# Side-chain preferences of a minibinder against arsenate reductase

The surface covered by this 63-residue minibinder consisted mainly of a loop and the strand following it in an arsenate reductase from the Terrabacteria group. The loop presented acidic side chains next to a nonpolar patch, while the strand offered backbone groups for hydrogen bonding.

Target sequence: MSNVLFVCLQNAGRSQISEALFTRHAGPGHQARSAGTTPAEHLHPEVLTAMAELGIDLSDRVPQKLTRELAEWADVVVTMGCGDECPFVPGVRYLDWELEDPAGRSLDDVRATRDEIDRRVRRLLDELA

Starting binder sequence: QEDYEFTEEDLEIIKAHYGRPWDPEYYKPMAAFMRAYREAEARGELDSKELMRALRAVLRAQQ

The two are predicted to dock like this:
């Protein structure tokens, strides 16, 4: 069982997609959360559309601020464009995913980021097994 | 000496945070990380931006 925290800048795209896809593919033995270092008010509209295409409704999701408590809950923290602002927690494993920020991007660009995240999530789940 | 000498504890700290064992190909960034870790530990401030920057340098070097 592993607790995985996905962190991006705004918690409005990359980390929300990551949490949702991880949760979809994970068995009951893993949990995911997500947060932003500078959270937006809302998820990006193109993100909602791209995830709805997969049958995943994120319309009720609210971006949340990364806290030390969230980072301490995690066994693995995956950073994706939040720079050095993510806190270091002793004993926590870190991964860094270089992913395009979907803010202001076309739906096709957001779909490409979603699909890359899906591949990385599946690989991460294989490592956790 | 000028080189950093990794202890067994250092190697466990590296493995815990990078998910990989010590690798001589990445000696410099791993040594920089351990120096930053021990300085932060001595201050009681293991949440410093300097420490996180050093960790990310190792992660990026592996990509």
């Amino acid at each position: 069982m592993s607790n995985v925290l996905f962190v991006c800048l705004q918690n409005a795209g990359r980390s929300q997609i990551s949490e949702a896809l991880f949760t979809r593919h994970a068995g009951p033995g893993h949990q995911a959360r997500s947060a932003g270092t500078t959270p937006a008010e809302h998820l990006h509209p193109e993100v909602l559309t791209a995830m709805a295409e997969l049958g995943i409704d994120l319309s009720d999701r609210v971006p949340q601020k990364l806290t030390r408590e969230l980072a301490e809950w995690a066994d693995v923290v995956v950073t994706m464009g939040c720079g050095d602002e993510c806190p270091f927690v002793p004993g926590v494993r870190y991964l860094d995913w270089e992913l395009e920020d979907p803010a202001g991007r076309s739906l096709d660009d957001v779909r490409a980021t979603r699909d890359e995240i899906d591949r990385r999530v599946r690989r991460l789940l294989d490592e956790l097994a | 000496q000028e080189d950093y000498e990794f202890t067994e504890e250092d190697l466990e700290i590296i493995k815990a945070h990078y998910g990989r064992p010590w690798d001589p190909e990445y000696y410099k960034p791993m040594a920089a990380f351990m120096r930053a870790y021990r300085e932060a530990e001595a201050r009681g401030e293991l949440d410093s931006k300097e420490l996180m920057r050093a960790l990310r340098a190792v992660l990026r070097a592996q990509q």

Initially, binder His17, Phe33, Tyr37, Leu51, Met52 and Leu55 surrounded target Phe88. The binder's third helix also formed salt bridges with target Asp84 and Glu85 and lay against the strand from Tyr94 to Asp96. All structures and shifts in binding described here came from computation, not experiment. Each variant was compared with its parent, the best design at that point.

(1) Changing binder Leu51 to Tyr gave a much lower predicted affinity. The leucine, in the third helix, had rested against target Phe88, and the variant could not be placed reliably on the target. The larger, more polar tyrosine probably did not fit among the side chains around that ring.

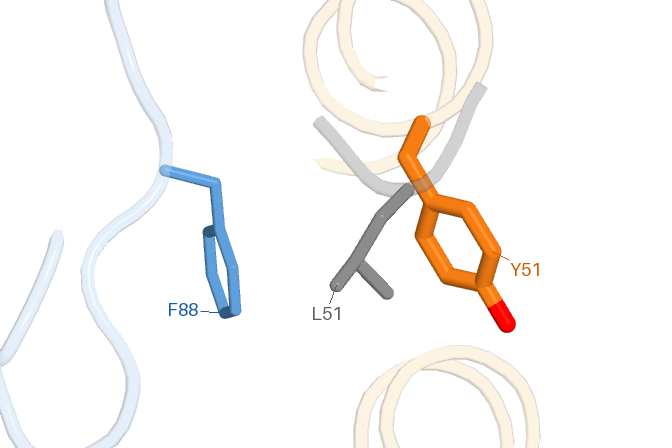
Binder Leu51 to Tyr beside target Phe88, with the old side chain in gray, the new one in orange and the target in blue. In every panel, a dashed line is a polar contact in that particular model; the text follows the consensus of the predictions, so the two can differ.

(2) The edit of binder Asp47 to Val was predicted to diminish binding sharply. This loop residue had only grazed target Arg68 and Phe88, yet the variant had no dependable binding mode. Such marginal contacts did not explain the loss.

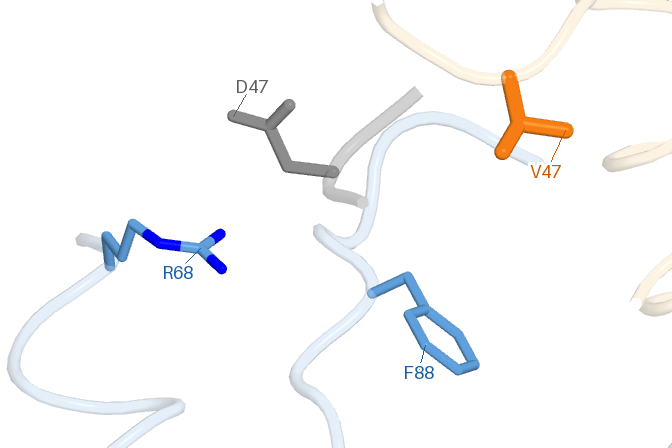
Asp47 to Val, overlaid on the parent's pose, with target Arg68 and Phe88.

(3) Together, binder Ala16 to Thr and Leu51 to Val were predicted to boost binding. In the first helix, threonine settled against target Gly91, which alanine had scarcely reached. Valine kept the contact with target Phe88, although binder Met52 lost its contact with target Cys86. Either edit could have supplied the gain, and both were carried forward.

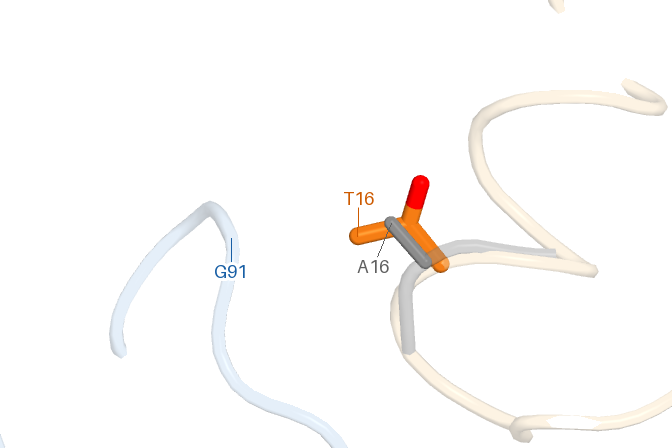
Ala16 to Thr beside target Gly91.

(4) Predicted affinity was far lower with binder His17 to Met and Lys49 to Ala. The histidine, in the first helix, had touched target Phe88, Pro90 and Gly91 and hydrogen-bonded to the Gly91 backbone; methionine retained only the backbone-to-backbone bond with target Tyr94. In the third helix, alanine removed a salt bridge to target Glu85. The two costs could not be separated.

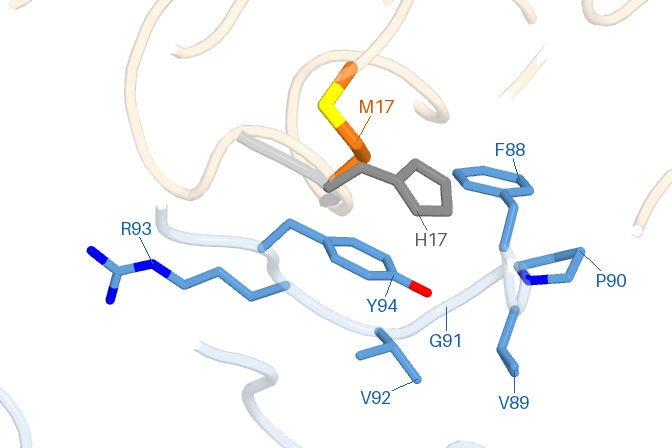
His17 to Met with the target segment from Phe88 to Tyr94.

(5) Editing binder Leu59 to Tyr lowered predicted affinity greatly. From the third helix, leucine had lain across target Tyr94, Leu95 and Asp96, whereas the variant yielded no trustworthy complex. A long, rigid aromatic side chain may have been too bulky for the space between helix and strand.

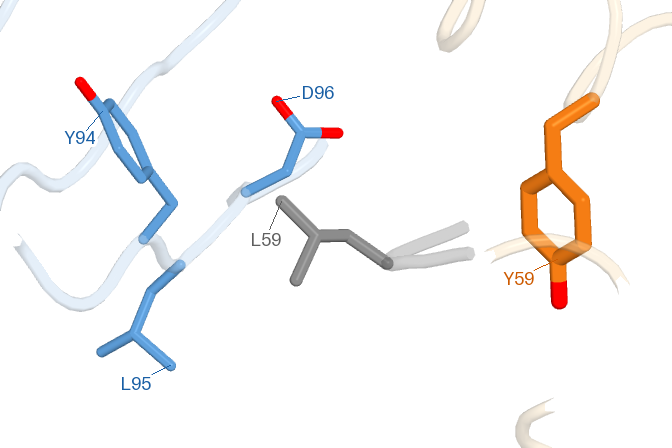
Leu59 to Tyr, superposed on the parent's pose, with target Tyr94, Leu95 and Asp96.

(6) A variant combining binder Asp47 to Arg and Lys49 to Gln had a much lower predicted affinity. In this parent, Asp47 formed a salt bridge with target Arg68, touched Pro87 and hydrogen-bonded to the Phe88 backbone, while Lys49 paired with target Glu85. The variant's placement was uncertain. Breaking both charge pairs and putting a positive charge near Arg68 offered a plausible explanation.

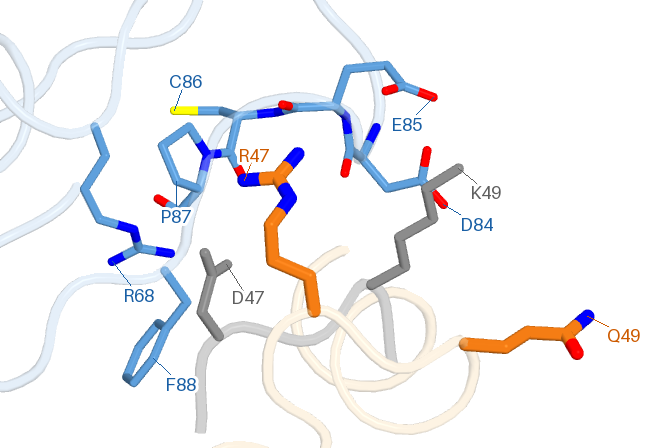
Asp47 to Arg and Lys49 to Gln, overlaid on the parent's pose, with target Arg68 and Asp84 through Phe88.

(7) Binder Tyr37 to Met with Arg56 to Met was predicted to diminish binding severely. Tyr37, in the second helix, had leaned on target Phe88, and Arg56, in the third, on target Gly83. No reliable arrangement emerged for the variant. Losing an aromatic partner for Phe88, a positive charge near the acidic loop, or both may have been responsible.

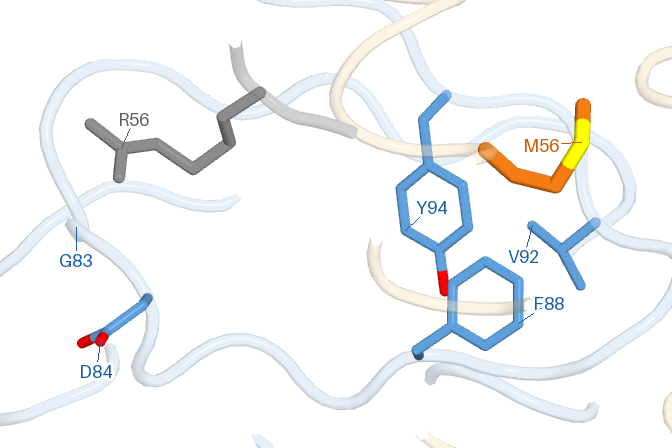
Arg56 to Met, set on the parent's pose, with target residues including Gly83, Asp84 and Phe88.

(8) With binder Lys49 to Ile and Arg53 to Val, predicted affinity fell steeply. These third-helix residues had formed salt bridges with target Glu85 and Asp84, respectively, and the variant lacked a well-defined position on the target. Neither replacement could complement an acid, and their beta-branched shapes may also have weakened the helix.

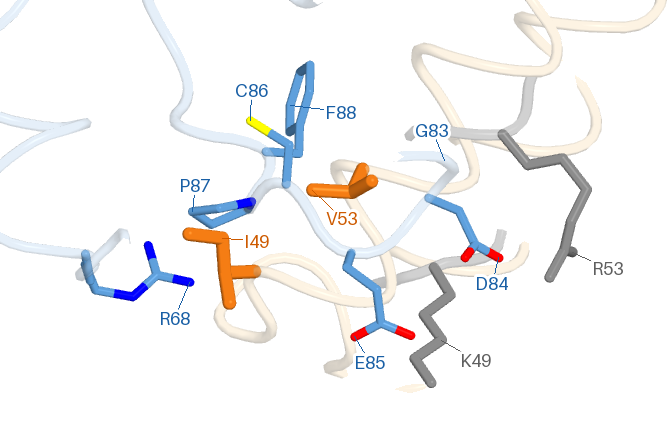
Lys49 to Ile and Arg53 to Val, overlaid on the parent's pose, with target residues including Asp84 and Glu85.

(9) Pairing binder Arg53 to Lys with Leu59 to Ala left predicted affinity far lower. Lysine still touched target Asp84 but no longer formed the salt bridge, and alanine hardly reached the strand that leucine had covered. A new salt bridge between binder Arg56 and target Asp96 evidently did not compensate. Either edit might have dominated.

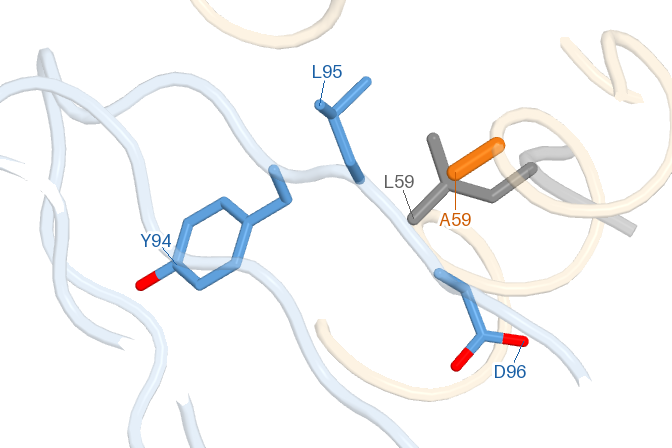
Leu59 to Ala with target Tyr94, Leu95 and Asp96.

(10) Predicted affinity was lower after changing binder Gly19 to Asp. This loop position went from brushing target Arg93 to resting against it, without forming a salt bridge. Meanwhile, binder Asp47 lost its contact with target Pro87 and its hydrogen bond to the Phe88 backbone. Glycine's conformational freedom may have helped to seat the binder.

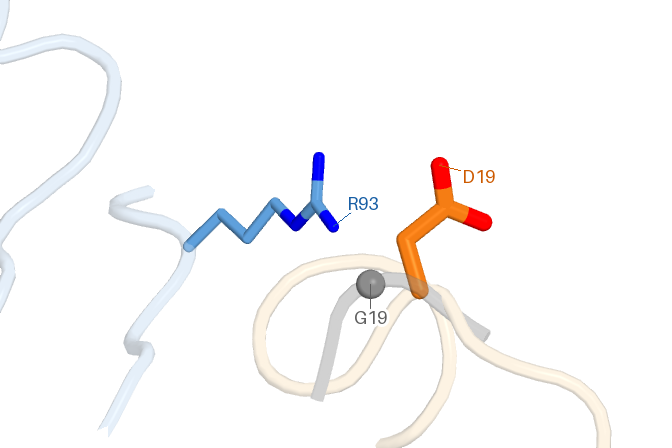
Gly19 to Asp beside target Arg93.

(11) The edits of binder Arg56 to Asn and Arg60 to Tyr were predicted to diminish binding greatly. Arg56 had contacted target Gly83, and Arg60, one helical turn further on, had formed a salt bridge with target Asp96. The variant could not be positioned with confidence, perhaps because it lacked two positive charges facing an acidic surface.

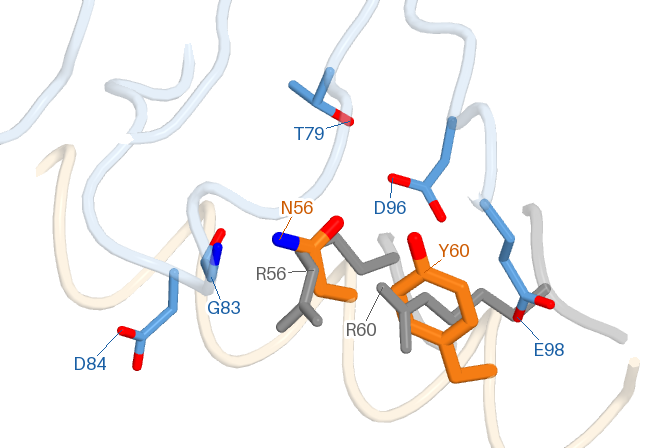
Arg56 to Asn and Arg60 to Tyr, superposed on the parent's pose, with target Gly83, Asp84, Asp96 and Glu98.

(12) Changing binder Leu59 to Val made predicted affinity much lower. Valine kept the contact with target Leu95 but lost Tyr94 and Asp96, although binder Arg56 gained a salt bridge to the latter. Alongside the tyrosine and alanine variants, this suggested that the site required leucine's reach without additional bulk.

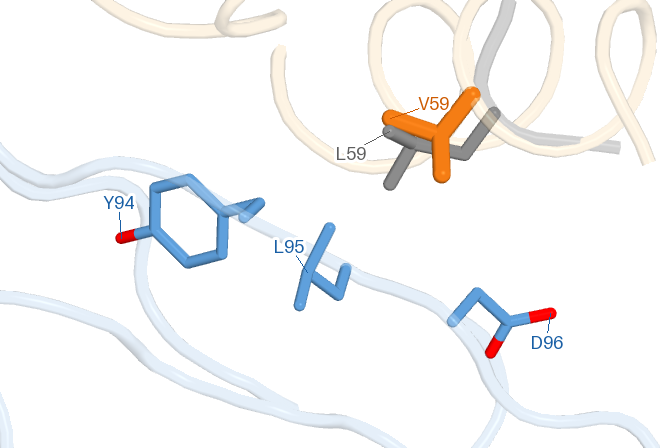
Leu59 to Val with target Tyr94, Leu95 and Asp96.

(13) Changing binder Trp22 to Tyr gave a higher predicted affinity, and the variant became the parent. Neither residue at this loop position touched the target consistently, so contacts did not explain the gain. An effect on the binder's own conformation was possible.

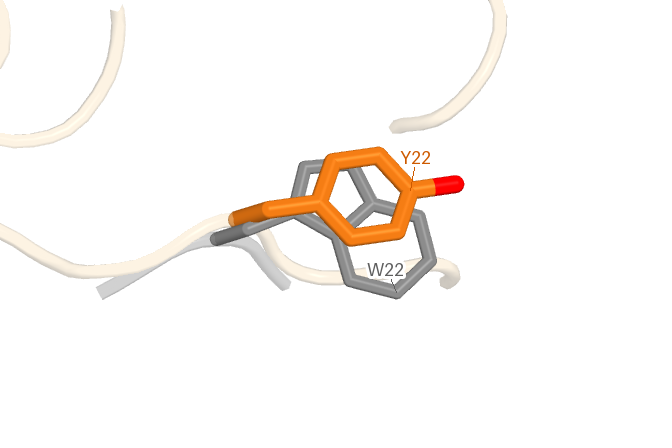
Trp22 to Tyr, with no target residue near enough to be drawn.

(14) Binder His17 to Tyr was predicted to diminish binding strongly. Tyrosine preserved the histidine's contacts and hydrogen bonds and added packing against target Tyr94. Elsewhere, however, binder Leu46 parted from target Pro90, and binder Met52 from target Asp84. The larger ring may have shifted the binder; with the methionine variant, this pointed to a site suited to histidine's compact ring.

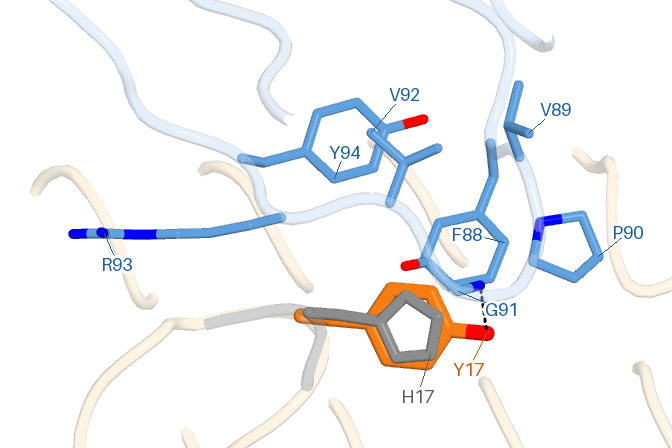
His17 to Tyr with target residues Phe88 through Tyr94.

(15) The edit of binder Gln63 to Phe lowered predicted affinity. The terminal glutamine had hydrogen-bonded to the backbone of target Asp96, which phenylalanine merely skimmed. Binder Asp47 also lost its hold on target Pro87 and Phe88, as did binder Met52 on target Asp84. A polar residue seemed better suited to securing this end of the binder.

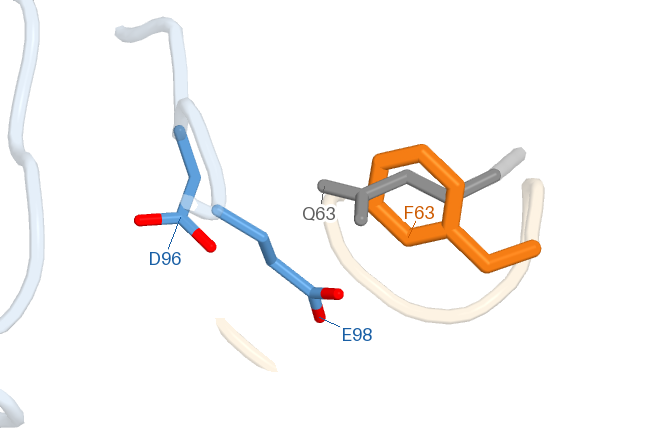
Gln63 to Phe near target Asp96 and Glu98.

(16) Binder Asp47 to Val, applied to the current parent, was predicted to diminish binding. Valine still touched target Arg68 but gave up the salt bridge, the Pro87 contact and the hydrogen bond to the Phe88 backbone. The penalty was smaller than in variant 2, but every variant replacing this aspartate had fared worse, consistent with a preference for its carboxylate.

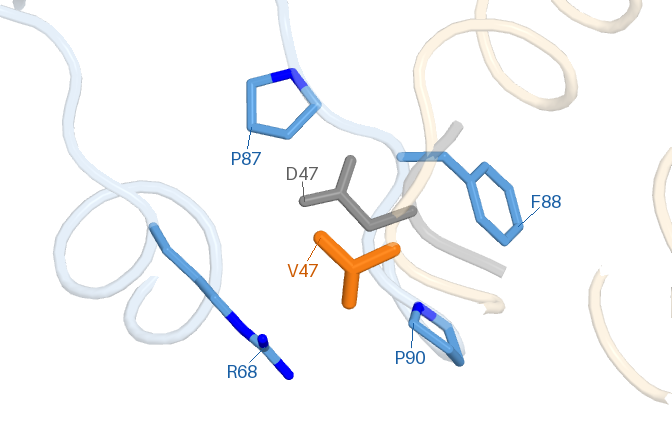
Asp47 to Val with target Arg68, Pro87, Phe88 and Pro90.

(17) Predicted affinity was higher with binder Tyr18 to Thr, and the edit was carried forward. At this first-helix position, both residues made only glancing contact with target Arg93 and Tyr94, leaving the improvement unexplained by the interface.

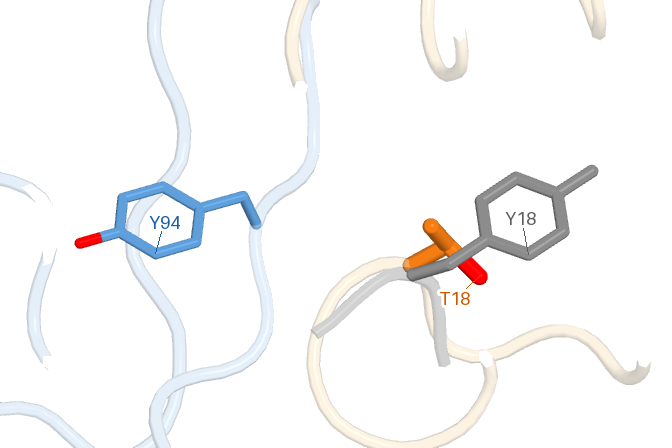
Tyr18 to Thr beside target Tyr94.

(18) Editing binder Ala42 to Lys left predicted affinity essentially unchanged, and the parent was retained. Neither side chain at this second-helix position made lasting contact with the target, so the added charge presumably had no partner there.

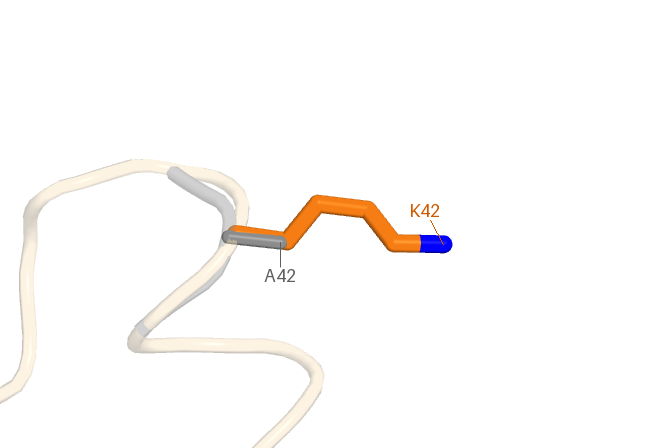
Ala42 to Lys, with no target residue close enough to be shown.

(19) With binder Met52 to Ile, predicted affinity stayed about the same, and the edit was not kept. From the third helix, isoleucine maintained contact with target Asp84, Phe88 and Tyr94 and lost only Cys86, which suggested that this last contact contributed little.

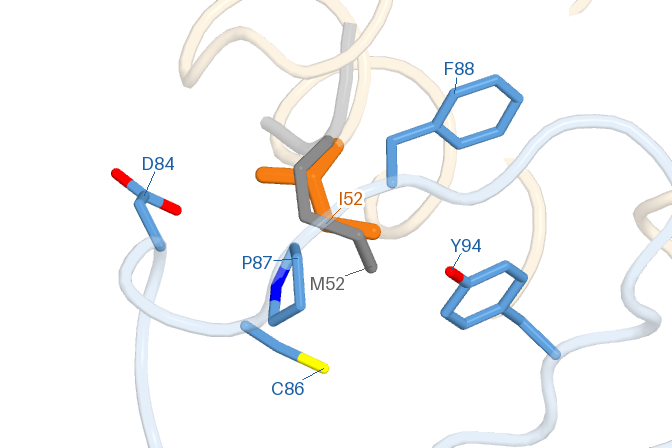
Met52 to Ile among target Asp84, Cys86, Pro87, Phe88 and Tyr94.

The best design overall was variant 17, which carried Ala16 to Thr, Tyr18 to Thr, Trp22 to Tyr and Leu51 to Val. Its predicted affinity was far higher than that of the starting design, and its interface was modelled with confidence.

Final binder sequence: QEDYEFTEEDLEIIKTHTGRPYDPEYYKPMAAFMRAYREAEARGELDSKEVMRALRAVLRAQQ

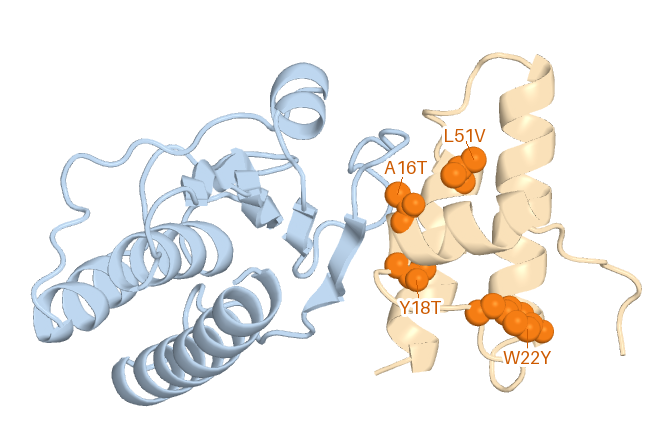
The final complex, with the target in pale blue, the binder in pale orange and side chains differing from the start as orange spheres.

The predictions favored a close-fitting, largely nonpolar enclosure for target Phe88, built from binder His17, Phe33, Tyr37, Val51, Met52 and Leu55. Histidine was preferred at binder position 17, and leucine at position 59 against the target strand. Position 51 suited an aliphatic residue, although valine was tested only together with Thr16, and position 52 accepted methionine or isoleucine. Binder Thr18 and Tyr22 were favored for reasons the contacts did not reveal.

Around this core, the predictions favored complementary charges: binder Asp47 opposite target Arg68, and binder Lys49, Arg53, Arg56 and Arg60 facing the target acids Asp84, Glu85, Asp96 and Glu98. Those basic residues were altered only in paired edits, so their individual worth remained uncertain. Glycine at binder position 19 and a hydrogen-bonding glutamine at 63 were also preferred to the alternatives tried. The predictions argued against tyrosine at binder positions 17, 51 and 59, against shortening Leu59, and against removing the charges that bordered the core.